Fitting a minibinder to a peptidase M15C domain

How can a small protein hold on to a surface where acidic and basic side chains sit among serines and aromatic rings, mostly on loops? Polar groups give up water when they are buried, so they need well-placed partners in return. That is the problem posed by this site on a peptidase M15C domain-containing protein from Alphaproteobacteria.

Target sequence, possibly one domain of the protein: MRAPLTLLLALIASTPAAAQAPAPPWAAPLITGYPGLVTQVTASEVILSNGTRLPRTLGPAAATEAERQAHPDIDAMFADPYPAGAPLSPAPTTDPGRTRYEPFFDAIYGDCRKGTVRLRDVAWLPGRGGGSIRVTTTNHVAEQLEAVLRDLEKLPPAMTRYLVPNSGGYSCRAIAGTAQRSMHSYGIAVDLASGQADYWRWSGGERARYRNRLPAVIVAAFERHGFIWGGRWRHFDTMHFEFRPELLPGR

Starting binder, 63 residues: GFDLFSKDPEASIKYVAKLGKKYPDNVEKFLSKKSIKELKKNGVDPKDIKNMTLDQLLSHFKD

Computed backbone of the complex, before any changes:
């Protein structure tokens, strides 16, 4: 008599077999990268601390990189692993980390068109007279940027030409030539000195030959603190860094 | 205007910066409505161009 009750309770506990579907492999990096903001990742949803639920996918996986970037979902952001720490040669052939699901960033960082992005000024290389840059306070981005800048202050004076003046952080805008929101609109992106910049649209567009002038030691400083680099893209933007800790698991 | 941006975007942006220096309070008079809309979509109010460096203006036309 008592054994049937114990078996029934065990069956009830085991009946939610739908909760057995595996979370995606990017679940832990996403939670770790957004501490106190992404609380749970299920097989089908990303759940935020404010109760917002975002779908993992919007449909079947896109067949091409261009389709992933044009119609992203959260899965698509992880489809091409970001090669942190990789050598700067040979030239990139894909756009790892360039895919961005705007509803995720809207939910985490706010919508600049609604005035909900939380911002502060960060001193930009104060030992080198670099002025300031505006970034978000959400997800500790301002503090992570300050950590990068402390590392960069240690570099030889000759590196200053890549860093000062900065070319901006927060800007509420689209990416030029698209309807897509720039990561600068979330206060998570920074541009270094544009006099040393290489950008694919100004270098020939789809036929652009890759060029990079940025030293690896600067890239490494950003990548250690959760920023990805636009110079690892075939559609390169070599002075662009954006805070994407979810793409940099374990450093 | 911005029609020139599609052919040589960097040169077009440099031209807009020169307009901002030469005609600081009248930049809009030299731009089409389509060009003004495109500038604003990229986070640039024409009234602010006089206060922007070329590098700051260029940065608005990237990722």
């Amino acid at each position: 008599m008592r054994a049937p009750l114990t078996l029934l309770l065990a069956l009830i506990a085991s009946t939610p077999a739908a909760a057995q579907a595996p979370a995606p492999p990017w679940a832990a990096p996403l939670i770790t990268g957004y501490p106190g903001l992404v609380t749970q990742v299920t097989a089908s949803e990303v759940i935020l601390s404010n109760g917002t639920r975002l779908p993992r996918t919007l449909g079947p996986a896109a067949a091409t990189e261009a389709e992933r970037q044009a119609h992203p979902d959260i899965d698509a952001m992880f489809a091409d692993p970001y090669p942190a720490g990789a050598p700067l040669s040979p030239a990139p052939t894909t756009d790892p980390g360039r895919t961005r699901y705007e509803p995720f960033f809207d939910a985490i960082y706010g919508d600049c068109r609604k005035g909900t992005v939380r911002l502060r000024d960060v001193a930009w290389l104060p030992g080198r007279g670099g002025g300031s840059i505006r970034v978000t306070t959400t997800n500790h981005v301002a503090e992570q940027l300050e950590a990068v800048l402390r590392d960069l202050e240690k570099l030889p004076p000759a590196m200053t030409r890549y860093l000062v003046p900065n070319s901006g952080g927060y800007s509420c805008r689209a990416i030029a030539g698209t309807a897509q929101r720039s990561m600068h609109s979330y206060g998570i992106a920074v541009d270094l000195a544009s006099g040393q910049a290489d950008y694919w649209r100004w270098s020939g567009g789809e036929r652009a030959r890759y060029r990079n002038r940025l030293p690896a030691v600067i890239v490494a400083a950003f990548e250690r603190h959760g920023f990805i680099w636009g110079g690892r893209w075939r559609h390169f933007d070599t002075m662009h860094f954006e805070f994407r800790p979810e793409l940099l698991p374990g450093r | 205007g911005f029609d020139l941006f599609s052919k040589d975007p960097e040169a077009s942006i440099k031209y807009v910066a020169k307009l901002g220096k030469k005609y600081p309070d009248n930049v809009e008079k030299f731009l089409s409505k389509k060009s003004i809309k495109e500038l604003k979509k990229n986070g640039v109010d024409p009234k602010d161009i006089k206060n922007m460096t070329l590098d700051q203006l260029l940065s608005h036309f990237k990722d």

All structures and outcomes here are computed predictions, with no affinity measurements behind them. Each step edits the best design so far, the incumbent, and is compared with it. Edits always refer to the binder.

Step 1. What does K62I do? Lys62, in the binder's tail, lies against target Tyr199, forms a salt bridge with Asp237 and hydrogen-bonds to Arg173 through its backbone.

Result: The variant scores far below the incumbent and cannot be placed reliably on the target. Isoleucine lacks both the reach and the charge for the salt bridge, a likely cause.

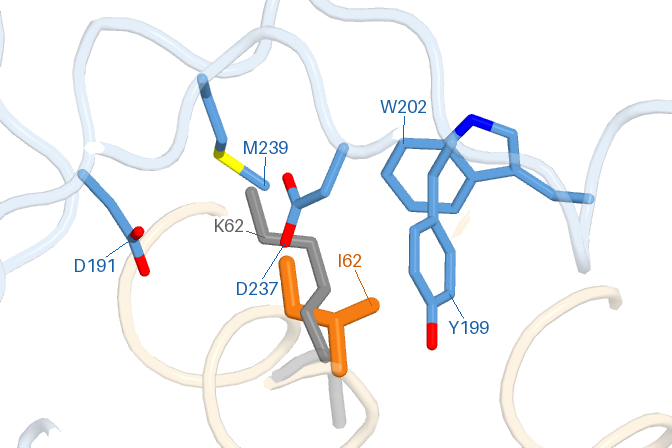
K62I, with the old side chain gray, the new one orange, and target Asp191, Tyr199, Trp202, Asp237 and Met239 blue. Here and below, any dashes link polar atoms that lie close in one sampled model; the discussion ignores those that don't recur across predictions.

Step 2. How does the charge reversal K40E fare? Lys40, in binder helix 2, has no lasting contact with the target.

Result: It is predicted to destabilize the complex, and the binding mode becomes uncertain. The contacts do not explain why.

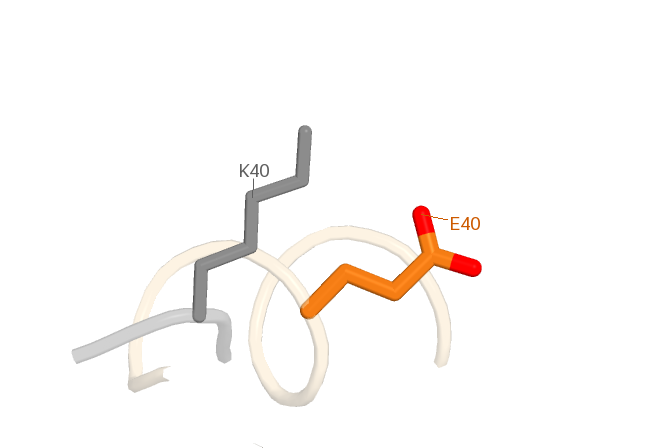
K40E, with no target residue near enough to draw.

Step 3. What comes of D55N+K62R? Asp55, in binder helix 4, rests against target Ser194 and hydrogen-bonds to it, while Lys62 pairs with target Asp237.

Result: The pair scores below the incumbent, with no dependable placement. Removing the charge at 55 or enlarging the charged group at 62 could be responsible.

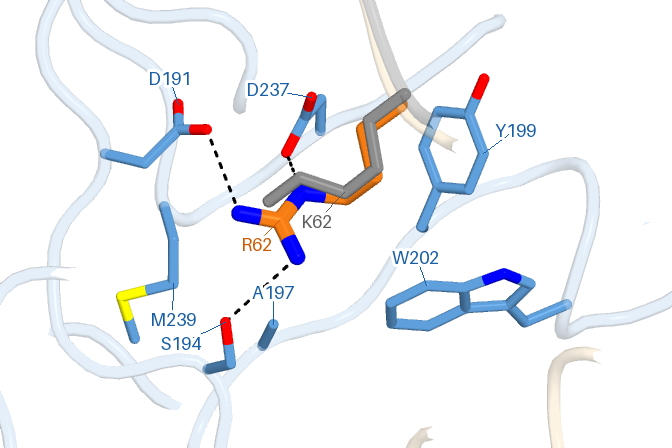
K62R among target residues including Asp191, Tyr199, Trp202 and Asp237.

Step 4. What about D55F, which puts a ring in place of the aspartate bonded to target Ser194?

Result: A large destabilization is predicted, and no clear arrangement emerges. Phenylalanine cannot keep the hydrogen bond and probably suits this polar spot poorly.

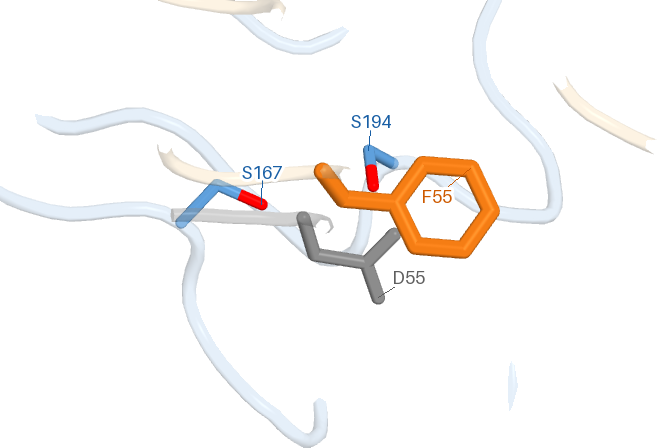
D55F beside target Ser167 and Ser194.

Step 5. How does D63Y compare? The binder's terminal Asp63 forms salt bridges with target Arg98 and Arg100 and bonds through its backbone to Arg173 and Ser182, but sits near the like charge of Asp237.

Result: It scores below the incumbent, and its position on the target is unresolved. Losing the attraction to the arginines probably outweighs any relief from repulsion.

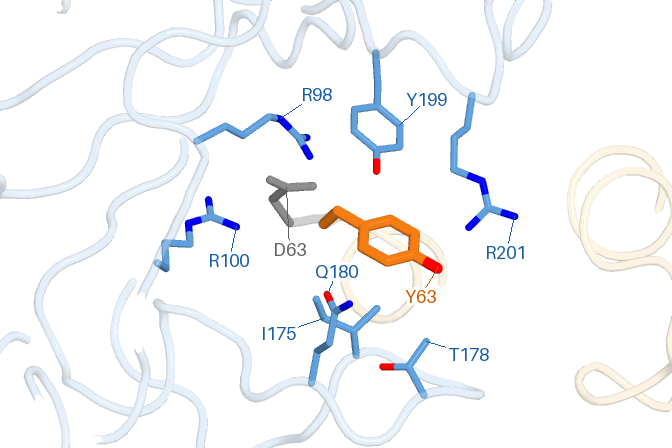
D63Y with target residues including Arg98, Arg100 and Tyr199.

Step 6. What happens with H60Q? His60, in binder helix 4, hydrogen-bonds to target Ser171 and, through its backbone, to Arg173.

Result: The edit is predicted to stabilize the complex greatly and is carried forward. Gln60 keeps the Ser171 bond and lies against Arg173. Binder Ser59 gains a hydrogen bond to target Asp191, while binder Asp55 now meets target Ser167 and bonds to the Ser194 backbone. A flexible amide may let the helix seat better than a ring does.

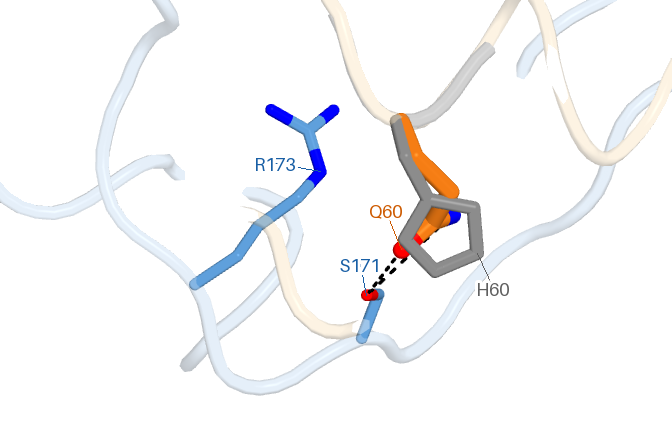
H60Q beside target Ser171 and Arg173.

Step 7. What is the effect of F2Y+F61W, both in binder loops? Phe2 has no regular target partner, and Phe61 only grazes target Ala176, Tyr199 and Trp202.

Result: This design scores far below the incumbent. Tyr2 stays unengaged and Trp61 settles on Ala176, but binder Asp55 and Ser59 lose their packing against target Ser167, and the bond to the Ser194 backbone goes. The larger ring may displace helix 4, though neither edit is tested alone.

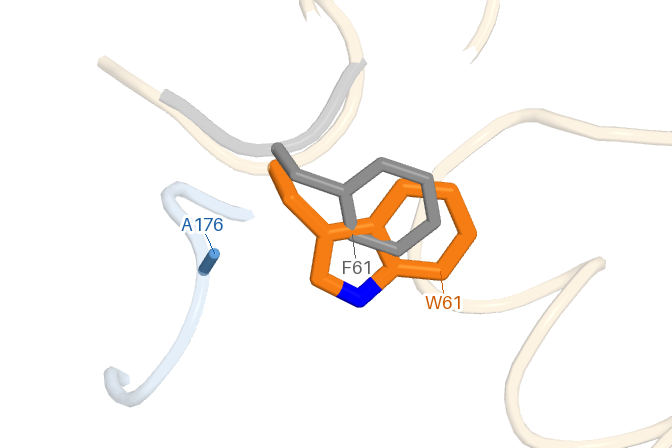
F61W beside target Ala176.

Step 8. Where does E10L lead? Glu10, in binder helix 1, leans on target Trp202.

Result: The prediction is a less stable complex. Leu10 still touches Trp202 and new contacts appear elsewhere, but binder Asp55 stops packing against target Ser194. A more hydrophobic partner for the ring is apparently not enough, and the contacts offer no clear cause.

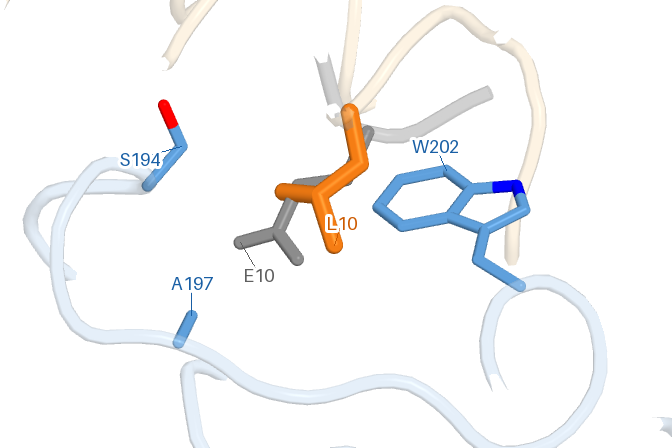
E10L near target Ser194, Ala197 and Trp202, with the old binder laid onto the new pose.

Step 9. What does D55R bring? Binder Asp55 now sits against target Ser167 and Ser194, bonding to both the side chain and backbone of the latter.

Result: The variant falls far below the incumbent. Arg55 reaches to target Trp202 and the binder shifts, gaining contacts at target Ala176 while its Ser59 leaves Ser167 and its Glu10 leaves Trp202. The long cation seems unable to replace a short hydrogen-bond acceptor.

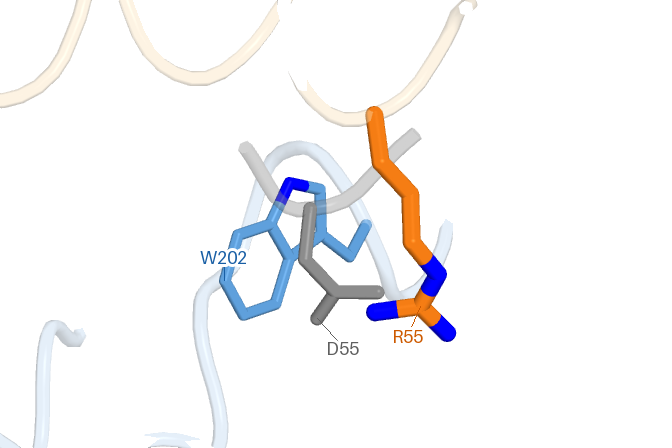
D55R near target Trp202, with the old binder laid onto the new pose.

Step 10. How does K41Q+D63L fare? Lys41, in binder helix 2, brushes target Arg173, Ala174 and Thr178. Asp63 pairs with target Arg98 and Arg100 and rests on Trp233.

Result: Together they are predicted to destabilize the complex severely, leaving no trustworthy pose. Leucine, like tyrosine earlier, removes the side-chain charge that suits the arginines, although K41Q may contribute.

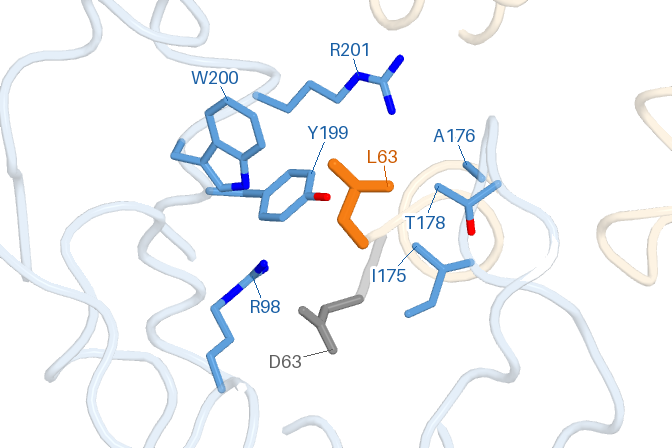
D63L with target residues including Arg98, Ile175 and Tyr199.

Step 11. What follows from S59Y? Ser59, in binder helix 4, fits against target Ser167 and hydrogen-bonds to its backbone and to Asp191, while its own backbone bonds to Arg173.

Result: It scores far below the incumbent. Tyr59 still bonds to Asp191 and lies against Arg173, but the binder moves, and its Asp55 loses contact with Ser167 and the bond to the Ser194 backbone. Accommodating the ring probably pushes the helix out of position.

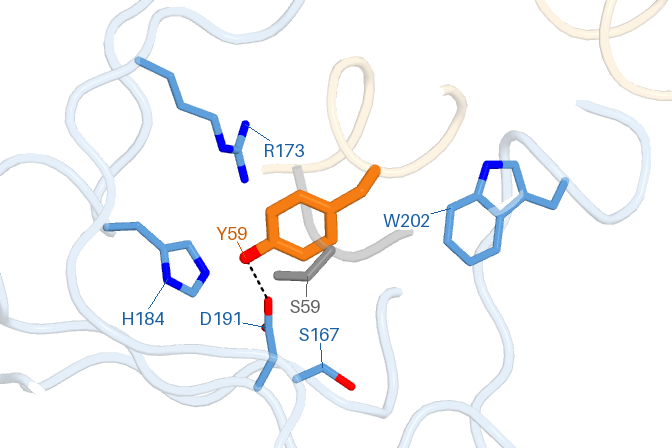
S59Y among target Ser167, Arg173, His184, Asp191 and Trp202.

Step 12. What does Q56N+L58K do in binder helix 4? Gln56 makes only glancing contact with target Ser167, and Leu58 rests on Trp202.

Result: The pair scores above the incumbent, and both edits are kept alongside H60Q. Asn56 hydrogen-bonds to the Ser167 backbone, Lys58 lies against Ser194 as well as Trp202, and binder Lys62 gains packing against target Asp191. The shorter amide may be better placed, and lysine can reach farther while still offering the ring a hydrocarbon stem. Their separate shares are unknown.

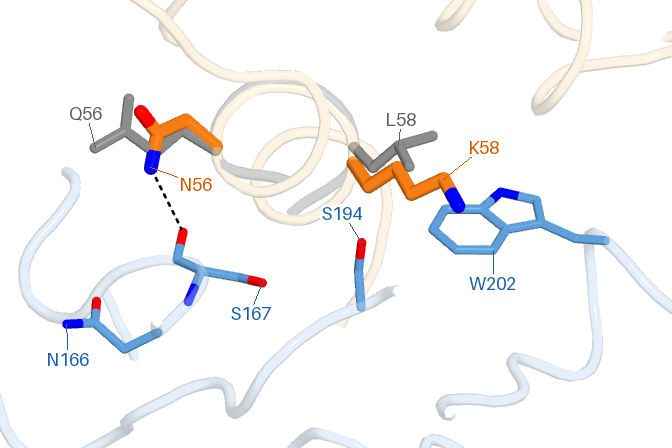
Q56N+L58K with target Asn166, Ser167, Ser194 and Trp202.

Step 13. How does F2Y+F61W behave on this incumbent? Binder Phe2 still lacks a steady partner, and Phe61 still skims target Ala176, Tyr199 and Trp202.

Result: Destabilization is again predicted, though by a smaller margin. Trp61 meets Ala176 and Tyr2 remains unengaged. No contacts are lost elsewhere this time, so displacement of helix 4 cannot be the whole explanation for this pair.

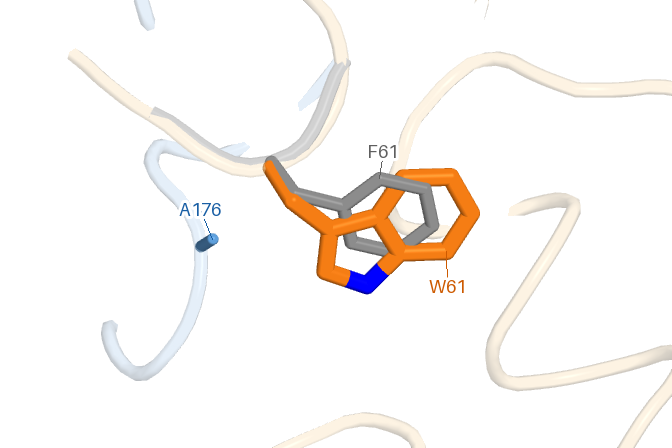
F61W next to target Ala176.

Step 14. What about S6I+N26K? Both positions lie in binder loops, and neither touches the target consistently.

Result: The design lands far below the incumbent. Neither new residue engages the target, yet binder Pro9 leaves target Trp202, and binder Lys62 loses its backbone bond to Ala176 and its packing against Asp191. An indirect effect on the binder's shape is possible, but the cause is unclear.

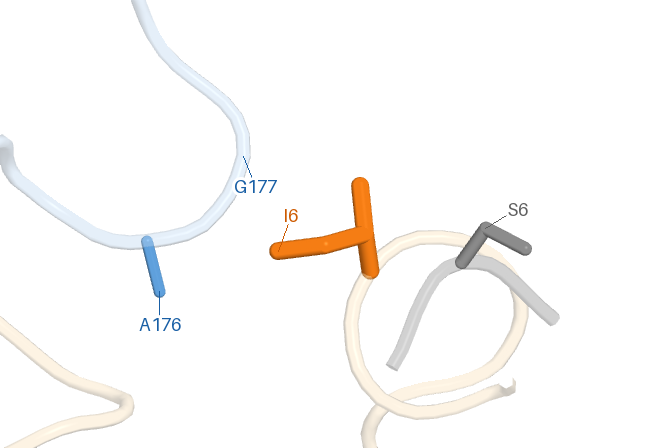
S6I near target Ala176 and Gly177, with the old binder laid onto the new pose.

Step 15. What happens with K58M? Binder Lys58 lies against target Ser194 and Trp202.

Result: The edit is predicted to destabilize the complex strongly. Met58 touches the same residues, but binder Glu10 leaves Trp202, and the tail loses its contact with target Trp233 and its backbone bond to Ala176. Since methionine is similar in size, lysine's charged tip probably matters, although it has no evident salt bridge to the target.

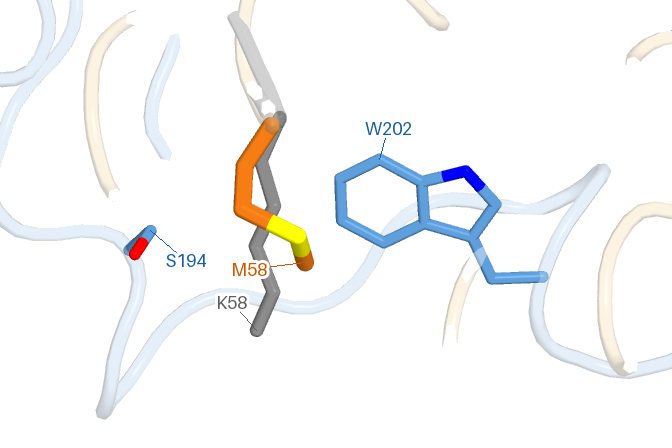
K58M beside target Ser194 and Trp202.

Step 16. How does D55Q+Q60Y compare? Binder Asp55 touches target Ser167 and bonds to Ser194, while Gln60 bonds to target Ser171.

Result: It scores far below the incumbent. Gln55 hardly reaches Ser194, and Tyr60 trades the Ser171 bond for contact with Arg173 and a backbone bond to Ala176. Binder Asn56 also loses its bond to Ser167. Disruption of the serine contacts is the likely cost, and both edits may play a part.

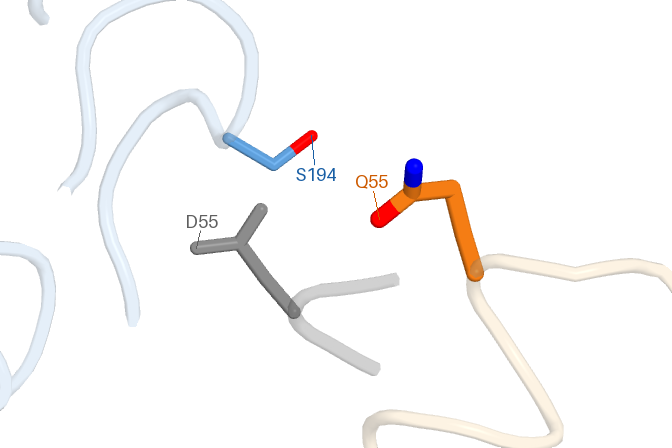
D55Q near target Ser194, with the old binder laid onto the new pose.

Step 17. What comes of P9D+E10Y? Pro9 and Glu10, in binder helix 1, both rest on target Trp202.

Result: A much less stable complex is predicted. Neither Asp9 nor Tyr10 stays in contact with the target, and binder Ser59 loses its bond to target Asp191. Lost packing around Trp202 is a plausible cause, and replacing proline may also alter the start of the helix.

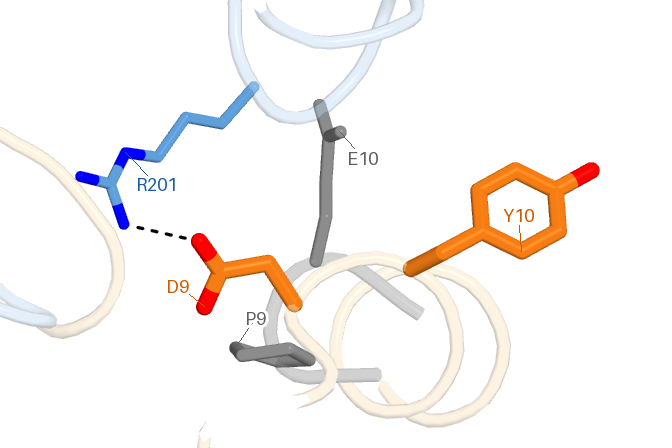
P9D+E10Y near target Arg201, with the old binder laid onto the new pose.

The best design overall carries Q56N+L58K+H60Q. It scores far above the starting binder, and its interface is predicted with confidence.

Final sequence: GFDLFSKDPEASIKYVAKLGKKYPDNVEKFLSKKSIKELKKNGVDPKDIKNMTLDNLKSQFKD

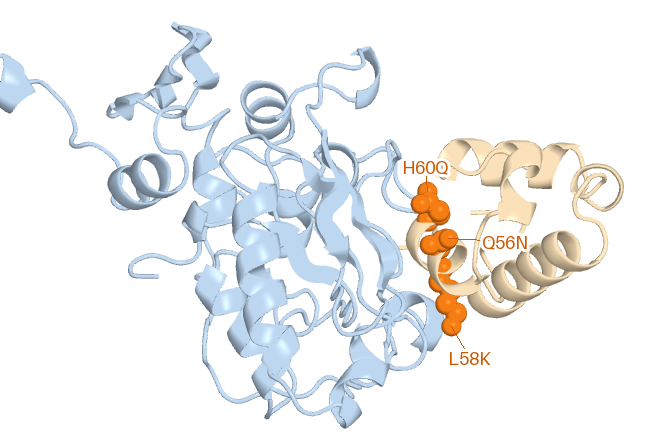
The final complex, with the target pale blue, the binder pale orange and the side chains of Q56N+L58K+H60Q as orange spheres.

The predictions favor a binder whose tail matches the target's charges. Binder Lys62 forms salt bridges with target Asp191 and Asp237 while lying against Tyr199 and Met239, and binder Asp63 pairs with target Arg98 and Arg100. Along helix 4 they favor modestly sized polar side chains: aspartate at 55 for target Ser194, serine at 59 for Asp191 and glutamine at 60 for Ser171, the only gain traced to a single edit. Asparagine at 56 bonds to the target's Ser167 backbone, though its benefit is never isolated.

Around target Trp202, the favored arrangement uses binder Pro9, Glu10, Ile13 and Lys58, with glutamate preferred to leucine at 10 and lysine to methionine at 58. The predictions argue against uncharged replacements at 62 or 63, bulky side chains at 55 or 59, and the F2Y+F61W pair. They also warn against treating positions without target contacts as free to change, or accepting new contacts at the expense of the polar network along helix 4.